# Reviewing a minibinder interface with endoribonuclease YbeY

The target is endoribonuclease YbeY from Chloroflexota, possibly a single domain of it: MKRLRSAGMGSTRAEIVVRAPRAYQAPGRLAGIRRAARAVLQDHGLEGKATLTVVLTDEESIRALNRRYRGVDAPTDVLAFPMDLELRPGVRHLGDIVIAFPYAARQAEREGHPLEGELALLVVHGALHLLGYDHDTPAAQRRMWARQRAILERLGFPDVAP

The starting design is a minibinder of 64 residues: MTIAEFIERLRAMRDDPDTPPEFRELLQELIEALENGDRNVEVLSPIFLRLRAQHGADGWDLFR

In silico complex, binder last:
């Protein structure tokens, strides 16, 4: 029995796009990032109903975005840029997640975490922000951290969640 | 918002006399892509990010 129809259609329609300079690429990395973003969509019943992008970039680039978008002239590990656009009936583009790869790599080493787990954490964190989560109150933080932990455990990275 | 509503917002900002010329060019590029039927995030997302990088917080209203 052939299974080609489901796999091909699902991937194209889910539309998790990952961009990274070649220097930041490694076997399985982009697929792992897609898997992390997809897990957030699945957790929220959005598989096939949403798109988003993840961009790996350098610290200078994310610092410039942080300055312009948040008014903070400093590097950061991740920025999430929400968007409310229906690309086609029933399919929303949630926005963009931008990750500073060198910052993530140093953080993973400092904490003794696998780099791929740190990247998964930042992807999950960013995707939850695109969906409207925040952590500016203790109650909001508990909700967001609980979702992060559950998703990361399913992805095989239980030790990287805050 | 729908694509039609988004294009209307993009045109309004493109035609605003206070919009910087460089930003107006990016807005026109996005409008043309959408009018040509581009719905592929691989095509659209780089333009979104360039707009955010150039306009900062003020460009934020375009996307919400």
């Amino acid at each position: 029995m052939k299974r080609l129809r489901s796999a091909g259609m699902g991937s194209t329609r889910a539309e998790i796009v990952v961009r990274a300079p070649r220097a930041y690429q490694a076997p399985g990395r982009l697929a792992g990032i897609r898997r992390a973003a997809r897990a957030v969509l699945q957790d929220h019943g959005l598989e096939g109903k949403a798109t988003l992008t993840v961009v790996l970039t350098d610290e200078e680039s994310i610092r410039a975005l942080n300055r312009r978008y948040r008014g903070v002239d400093a590097p950061t590990d991740v920025l999430a840029f929400p968007m409310d656009l229906e690309l086609r009936p029933g399919v929303r583009h949630l926005g963009d997640i931008v990750i500073a790869f060198p910052y993530a790599a140093r953080q993973a080493e400092r904490e003794g975490h696998p780099l791929e787990g740190e990247l998964a954490l930042l992807v999950v964190h960013g995707a939850l922000h695109l969906l409207g989560y925040d952590h500016d109150t203790p109650a909001a933080q508990r909700r967001m951290w609980a979702r992060q932990r559950a998703i990361l455990e399913r992805l095989g990275f239980p030790d990287v969640a805050p | 918002m729908t694509i039609a509503e988004f294009i209307e917002r993009l045109r309004a900002m493109r035609d605003d006399p206070d919009t910087p010329p460089e930003f107006r060019e990016l807005l026109q590029e996005l409008i043309e892509a959408l009018e040509n039927g581009d719905r592929n995030v691989e095509v659209l997302s780089p333009i979104f990010l360039r707009l955010r990088a150039q306009h900062g917080a003020d460009g934020w209203d375009l996307f919400r």

The site centres on target strands carrying Val17, Arg19, Thr53, Val55, Phe81, His93, Asp96 and Val98, and binder helix 3 lies across them. On one side, the target strand edge from Asp84 to Leu87 meets the binder's N-terminus. On the other, a target helix presents Leu65, Arg68 and Tyr69.

All structures and effects on binding here are computed, so they are plausible estimates rather than measurements. Each candidate is made from the parent sequence, meaning the best design so far.

## The central sheet and its borders

The first candidate combines E42V and R52P in helix 3. Binder Glu42 rests on target Val17, while binder Arg52 forms a salt bridge with target Asp96 and hydrogen bonds to the backbone of Phe81 and Pro82. Computed binding drops sharply, and no reliable bound arrangement emerges. Proline probably disrupts the helix, though its effect is not isolated.

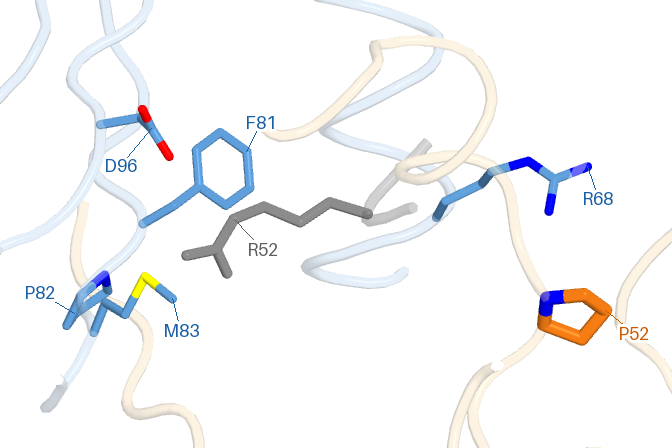
R52P laid onto the parent's pose near target Phe81, Pro82 and Asp96, with the old side chain gray, the new one orange and target residues blue. Dashes in these pictures mark polar contacts in a single prediction; the text counts only contacts that most of the models share.

Next come M1I and L44V. Binder Met1 pairs its backbone with target Asp84 and Glu86, and binder Leu44 grazes target Leu87. The candidate is expected to be a weaker binder. Both positions keep these contacts, but hydrogen bonds from binder Ser45 to target Asp96 and binder Arg52 to target Phe81 disappear, suggesting a shift in helix 3.

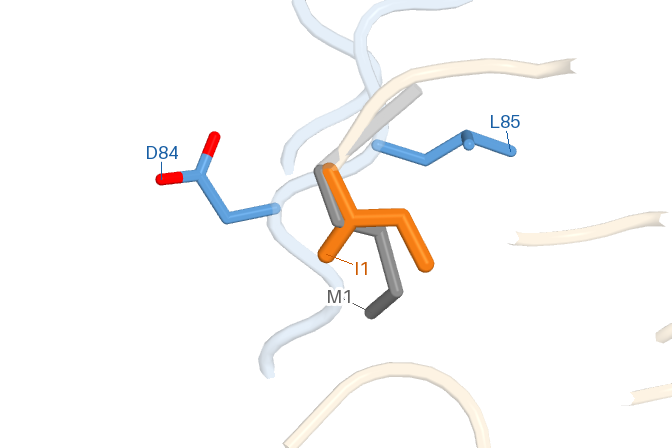
M1I beside target Asp84 and Leu85.

I3D, R39V, F48Y and L49M arrive together. Binder Ile3 lies against target Leu85 and Leu87, Arg39 brushes target Leu87 and Arg88, Phe48 covers target Met83 and His93, and Leu49 meets target Asp96. Computed binding falls steeply, leaving the binder's placement uncertain. A charged aspartate facing leucines is one plausible cause.

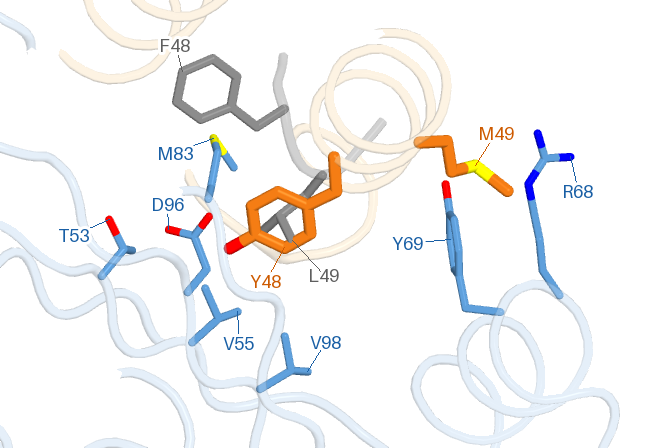
F48Y and L49M near target Val55, Met83, Asp96 and Val98.

E42L and A57Y alter the glutamate on target Val17 and the alanine whose backbone bonds to that of target Arg68. A much weaker binder is expected. With no dependable model of the complex, contacts cannot show which substitution is responsible.

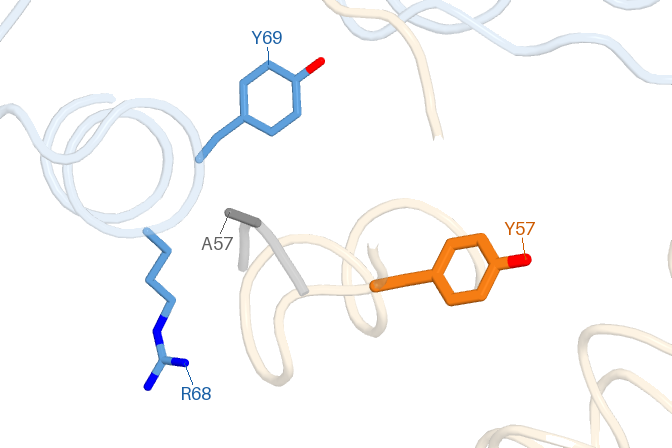
A57Y laid onto the parent's pose beside target Arg68 and Tyr69.

F48L alone replaces the ring lying on target Met83 and His93. Computed binding goes down. Leucine still reaches Met83 but not His93, and binder Arg52 and Phe63 lose hydrogen bonds to the target backbone. The smaller side chain probably fills this space less well.

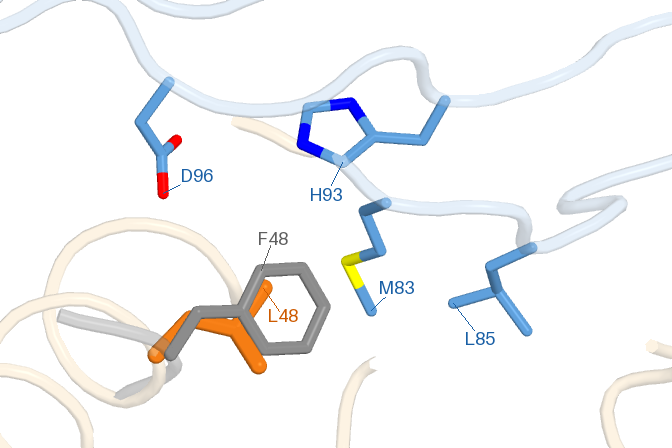
F48L among target Met83, Leu85 and His93.

S45T adds a methyl group to the serine that hydrogen bonds to target Thr53 and Asp96. The expected result is a weaker binder. Threonine retains the Thr53 bond but loses the one to Asp96, perhaps because a branched side chain cannot orient its hydroxyl as freely here.

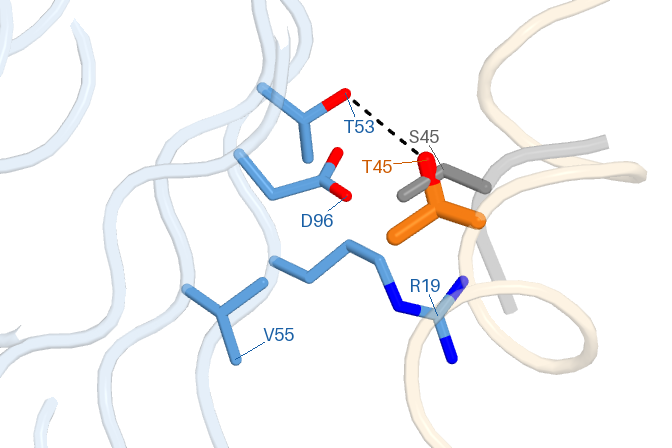
S45T facing target Thr53 and Asp96.

## The Tyr69 flank

The starting design, still the parent sequence, now receives V43T, R52F, A57E and W60K. Binder Val43 has no stable target contact, Arg52 pairs with target Asp96, Ala57 bonds to target Arg68, and Trp60 skims target Tyr69. Computed binding goes up, and all four substitutions carry forward.

Binder Phe52 nestles against target Tyr69, Phe81 and Met83, while binder Lys60 lies along Tyr69 and hydrogen bonds to its backbone. Binder Leu49 also reaches target Val98. Glu57 only grazes target Arg68, and Thr43 stays off the interface. Hydrophobic packing may more than repay the lost salt bridge and backbone bonds, but no single substitution can take the credit.

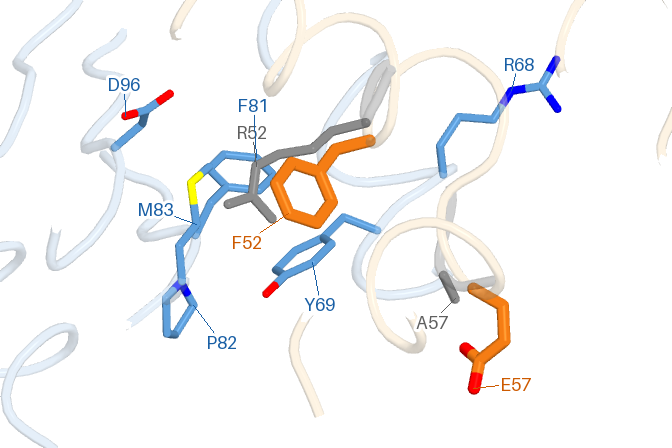
R52F and A57E near target Arg68, Tyr69, Phe81 and Met83.

## The strand edge and the neighbouring sheet

T2V changes a binder residue in light contact with target Leu85 and Glu86. Computed binding is essentially unchanged, and the parent sequence stays. Valine makes the same glancing contacts, so the threonine hydroxyl seems to contribute little.

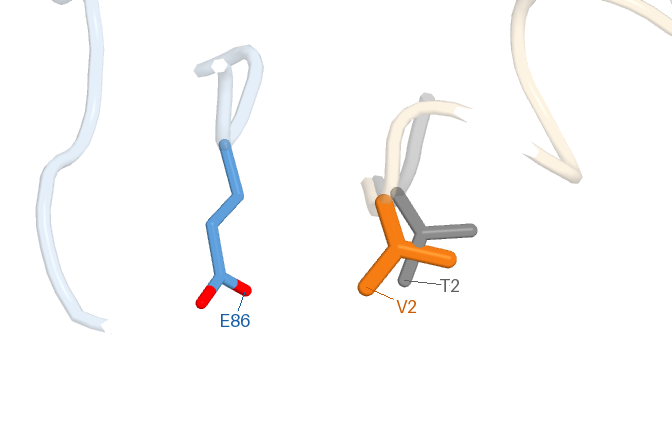
T2V beside target Glu86.

T2Y revisits that threonine, together with F6R, which replaces a binder ring resting on target Leu85. This candidate is expected to be a far weaker binder and has no trustworthy bound position. Arginine may bring charge into a hydrophobic patch, although the bulky tyrosine could also contribute.

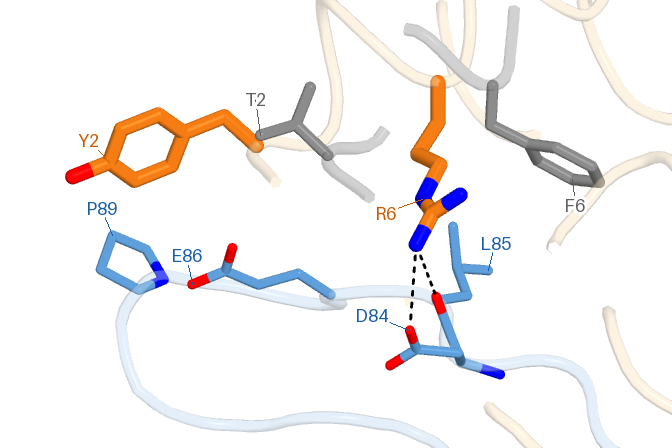
F6R and T2Y near target Asp84, Leu85 and Glu86.

V41I, E42L, S45V and F52Y all lie along helix 3. Binder Val41 touches target Val17, Thr51 and His93, Glu42 touches target Val17, Ser45 bonds to target Asp96, and Phe52 meets target Tyr69, Phe81 and Met83. Computed binding goes down by a large margin.

Binder Tyr52 gains a hydrogen bond to Asp96 but leaves Tyr69, and binder Lys60 loses its bond to the Tyr69 backbone. Val45 has no hydroxyl to offer Asp96. The loss of that bond echoes S45T, and the loosened Tyr69 flank may add to the cost.

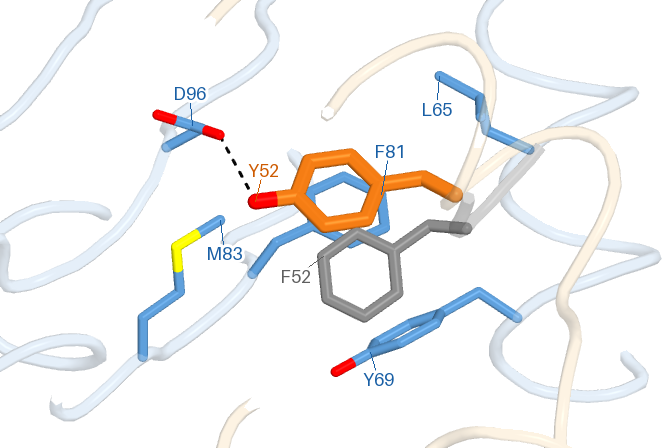
F52Y among target Tyr69, Phe81, Met83 and Asp96.

Another candidate carries M1H, I3M, F6I and N40R. Binder Met1 pairs with the strand edge, Ile3 and Phe6 cover its leucines, and Asn40 has no lasting target contact. Computed binding falls heavily, with no convincing complex. Reshaping several N-terminal side chains at once may spoil the fit around target Leu85 and Leu87.

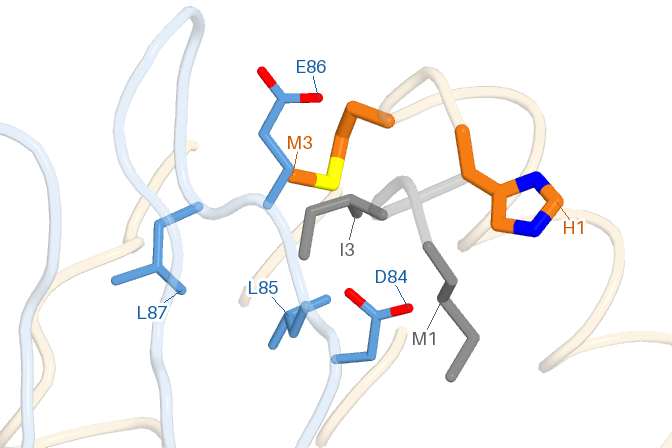
I3M and M1H along target Asp84, Leu85, Glu86 and Leu87.

M13Q changes a helix 1 residue outside the interface, and V41M replaces the valine on target Val17, Thr51 and His93. The candidate is expected to be a stronger binder and becomes the parent sequence. Binder Met41 keeps Val17 and His93 and trades Thr51 for target Leu87, while binder Phe48 lets go of His93. Methionine's flexible reach probably suits this hydrophobic gap, though Gln13 may help indirectly.

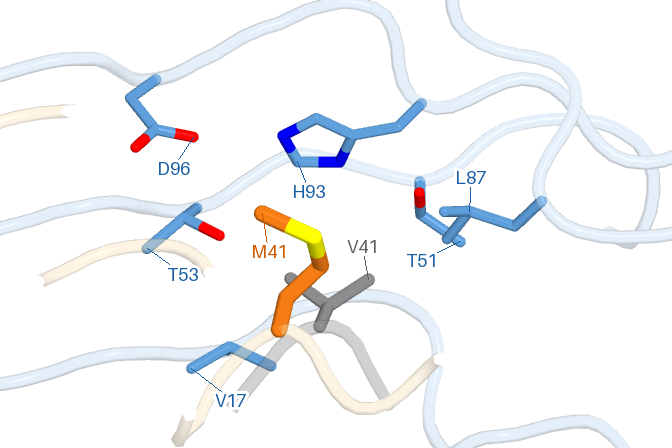
V41M among target Val17, Thr51, Leu87 and His93.

## The rim and the positions behind it

R39F and A53I sit at opposite sides of the site, where binder Arg39 brushes target Leu87 and binder Ala53 rests on target Leu65. Computed binding declines. Phe39 remains peripheral, and Ile53 keeps Leu65 while adding a backbone hydrogen bond to target Arg68. These contacts do not explain the decline.

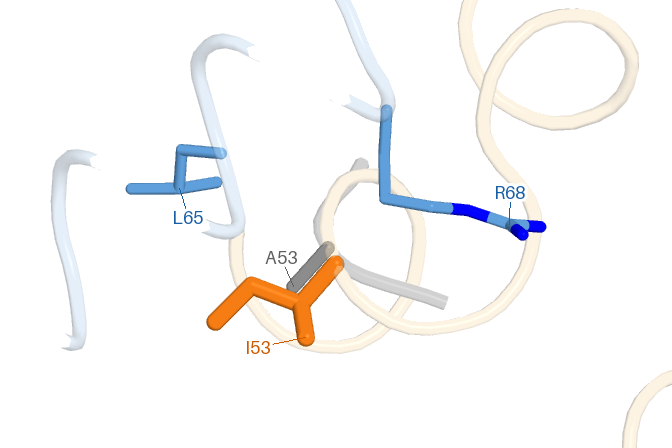
A53I beside target Leu65 and Arg68.

E25A in helix 2 and D58V in helix 4 remove acidic side chains that have no regular target partner. Computed binding goes up, and both substitutions are kept. Neither new residue engages the target, but binder Ser45 regains its packing and hydrogen bond with target Thr53. An indirect effect through charge or helix positioning is possible.

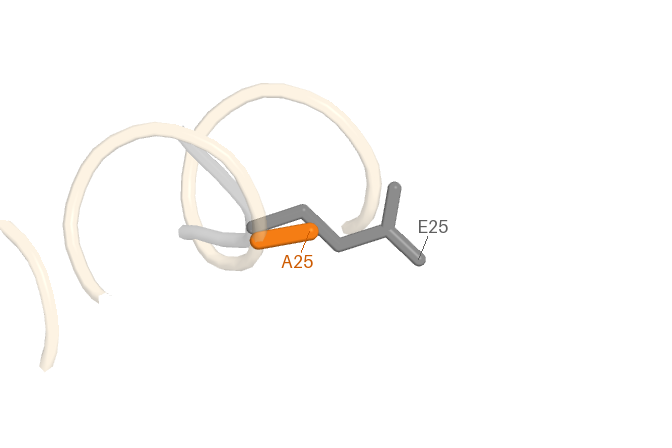
E25A, with no target residue close enough to draw.

A4P alters a helix 1 residue with no consistent target contact, and K60R replaces the lysine on target Tyr69. Computed binding holds about level, and neither is adopted. Binder Arg60 reproduces the lysine's packing and hydrogen bond. Pro4 is presumably tolerated because it lies near the start of its helix.

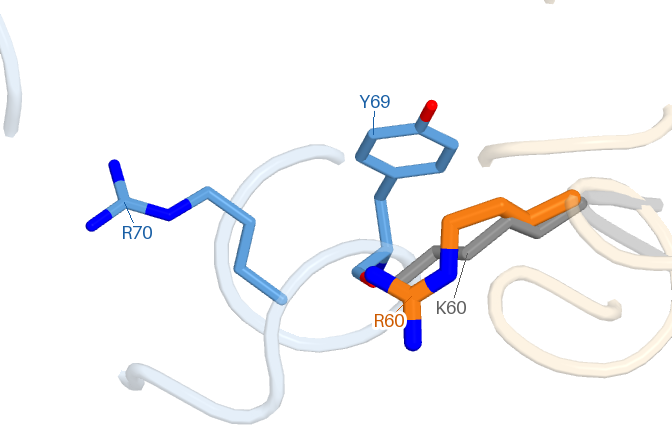
K60R beside target Tyr69 and Arg70.

F23L shrinks a helix 2 residue that does not engage the target. A stronger binder is expected, and Leu23 joins the parent sequence. It also stays off the interface, while binder Glu42 loses a salt bridge and backbone hydrogen bond that it makes to target Arg19 in the preceding parent. The contacts do not account for the gain, which might reflect packing within the binder.

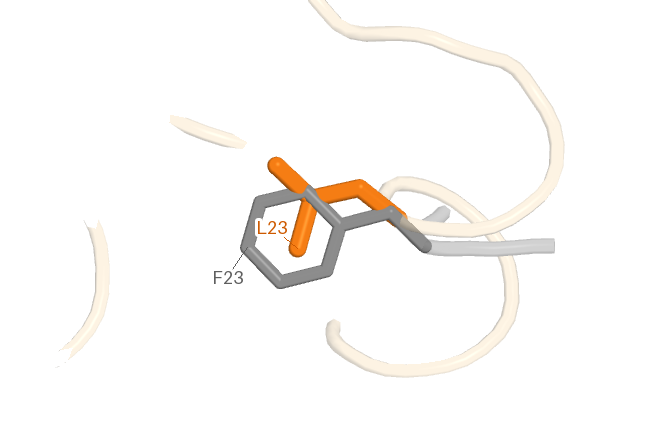
F23L, with no target residue near enough to show.

M41V, R50K, L51I and K60R come as a group. Binder Met41 now touches target Leu87 and His93, Lys60 holds target Tyr69, and Arg50 and Leu51 lack steady target partners. Computed binding goes down, so the parent sequence stands. Binder Val41 meets target Val17 and His93 but misses Leu87, and binder Ser45 switches from target Thr53 to Arg19. Arg60 again preserves its contacts, making the shorter residue 41 a reasonable but unproven suspect.

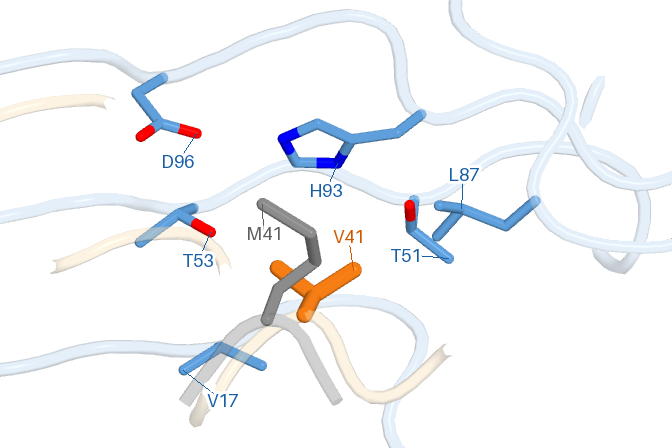
M41V near target Val17, Leu87 and His93.

## The interface as a whole

The best design overall is: MTIAEFIERLRAQRDDPDTPPELRALLQELIEALENGDRNMETLSPIFLRLFAQHGEVGKDLFR

It carries M13Q, F23L, E25A, V41M, V43T, R52F, A57E, D58V and W60K. Its interface is confidently modelled, and it is expected to be a much stronger binder than the starting design.

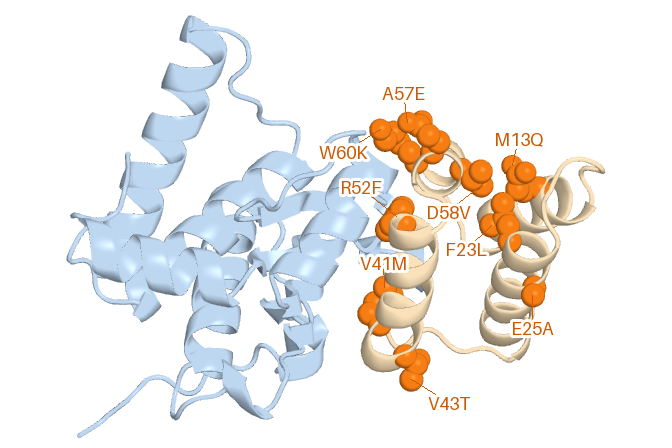
The whole final complex, with the target pale blue, the binder pale orange and side chains that differ from the start as orange spheres.

The predictions favor a largely hydrophobic face on binder helix 3: a long, flexible Met41 against target Leu87 and His93, an aromatic Phe48 on target Met83, an aliphatic Leu49 over target Val55, Phe81 and Val98, and Phe52 against target Tyr69, Phe81 and Met83. Within that face, they favor a small, polar Ser45 that bonds to target Thr53 and Asp96.

At the flanks, the preferred design pairs the backbone of binder Met1 with the target strand edge and covers its leucines with the hydrophobic Ile3 and Phe6. Lysine or arginine at binder position 60 holds target Tyr69. Positions off the interface also deserve attention, as F23L shows.

The predictions disfavor branching at position 45 and a smaller side chain at 48. Less certainly, because the evidence comes from combined substitutions, they argue against charge at 3 or 6, shortening Met41, and proline or tyrosine at 52.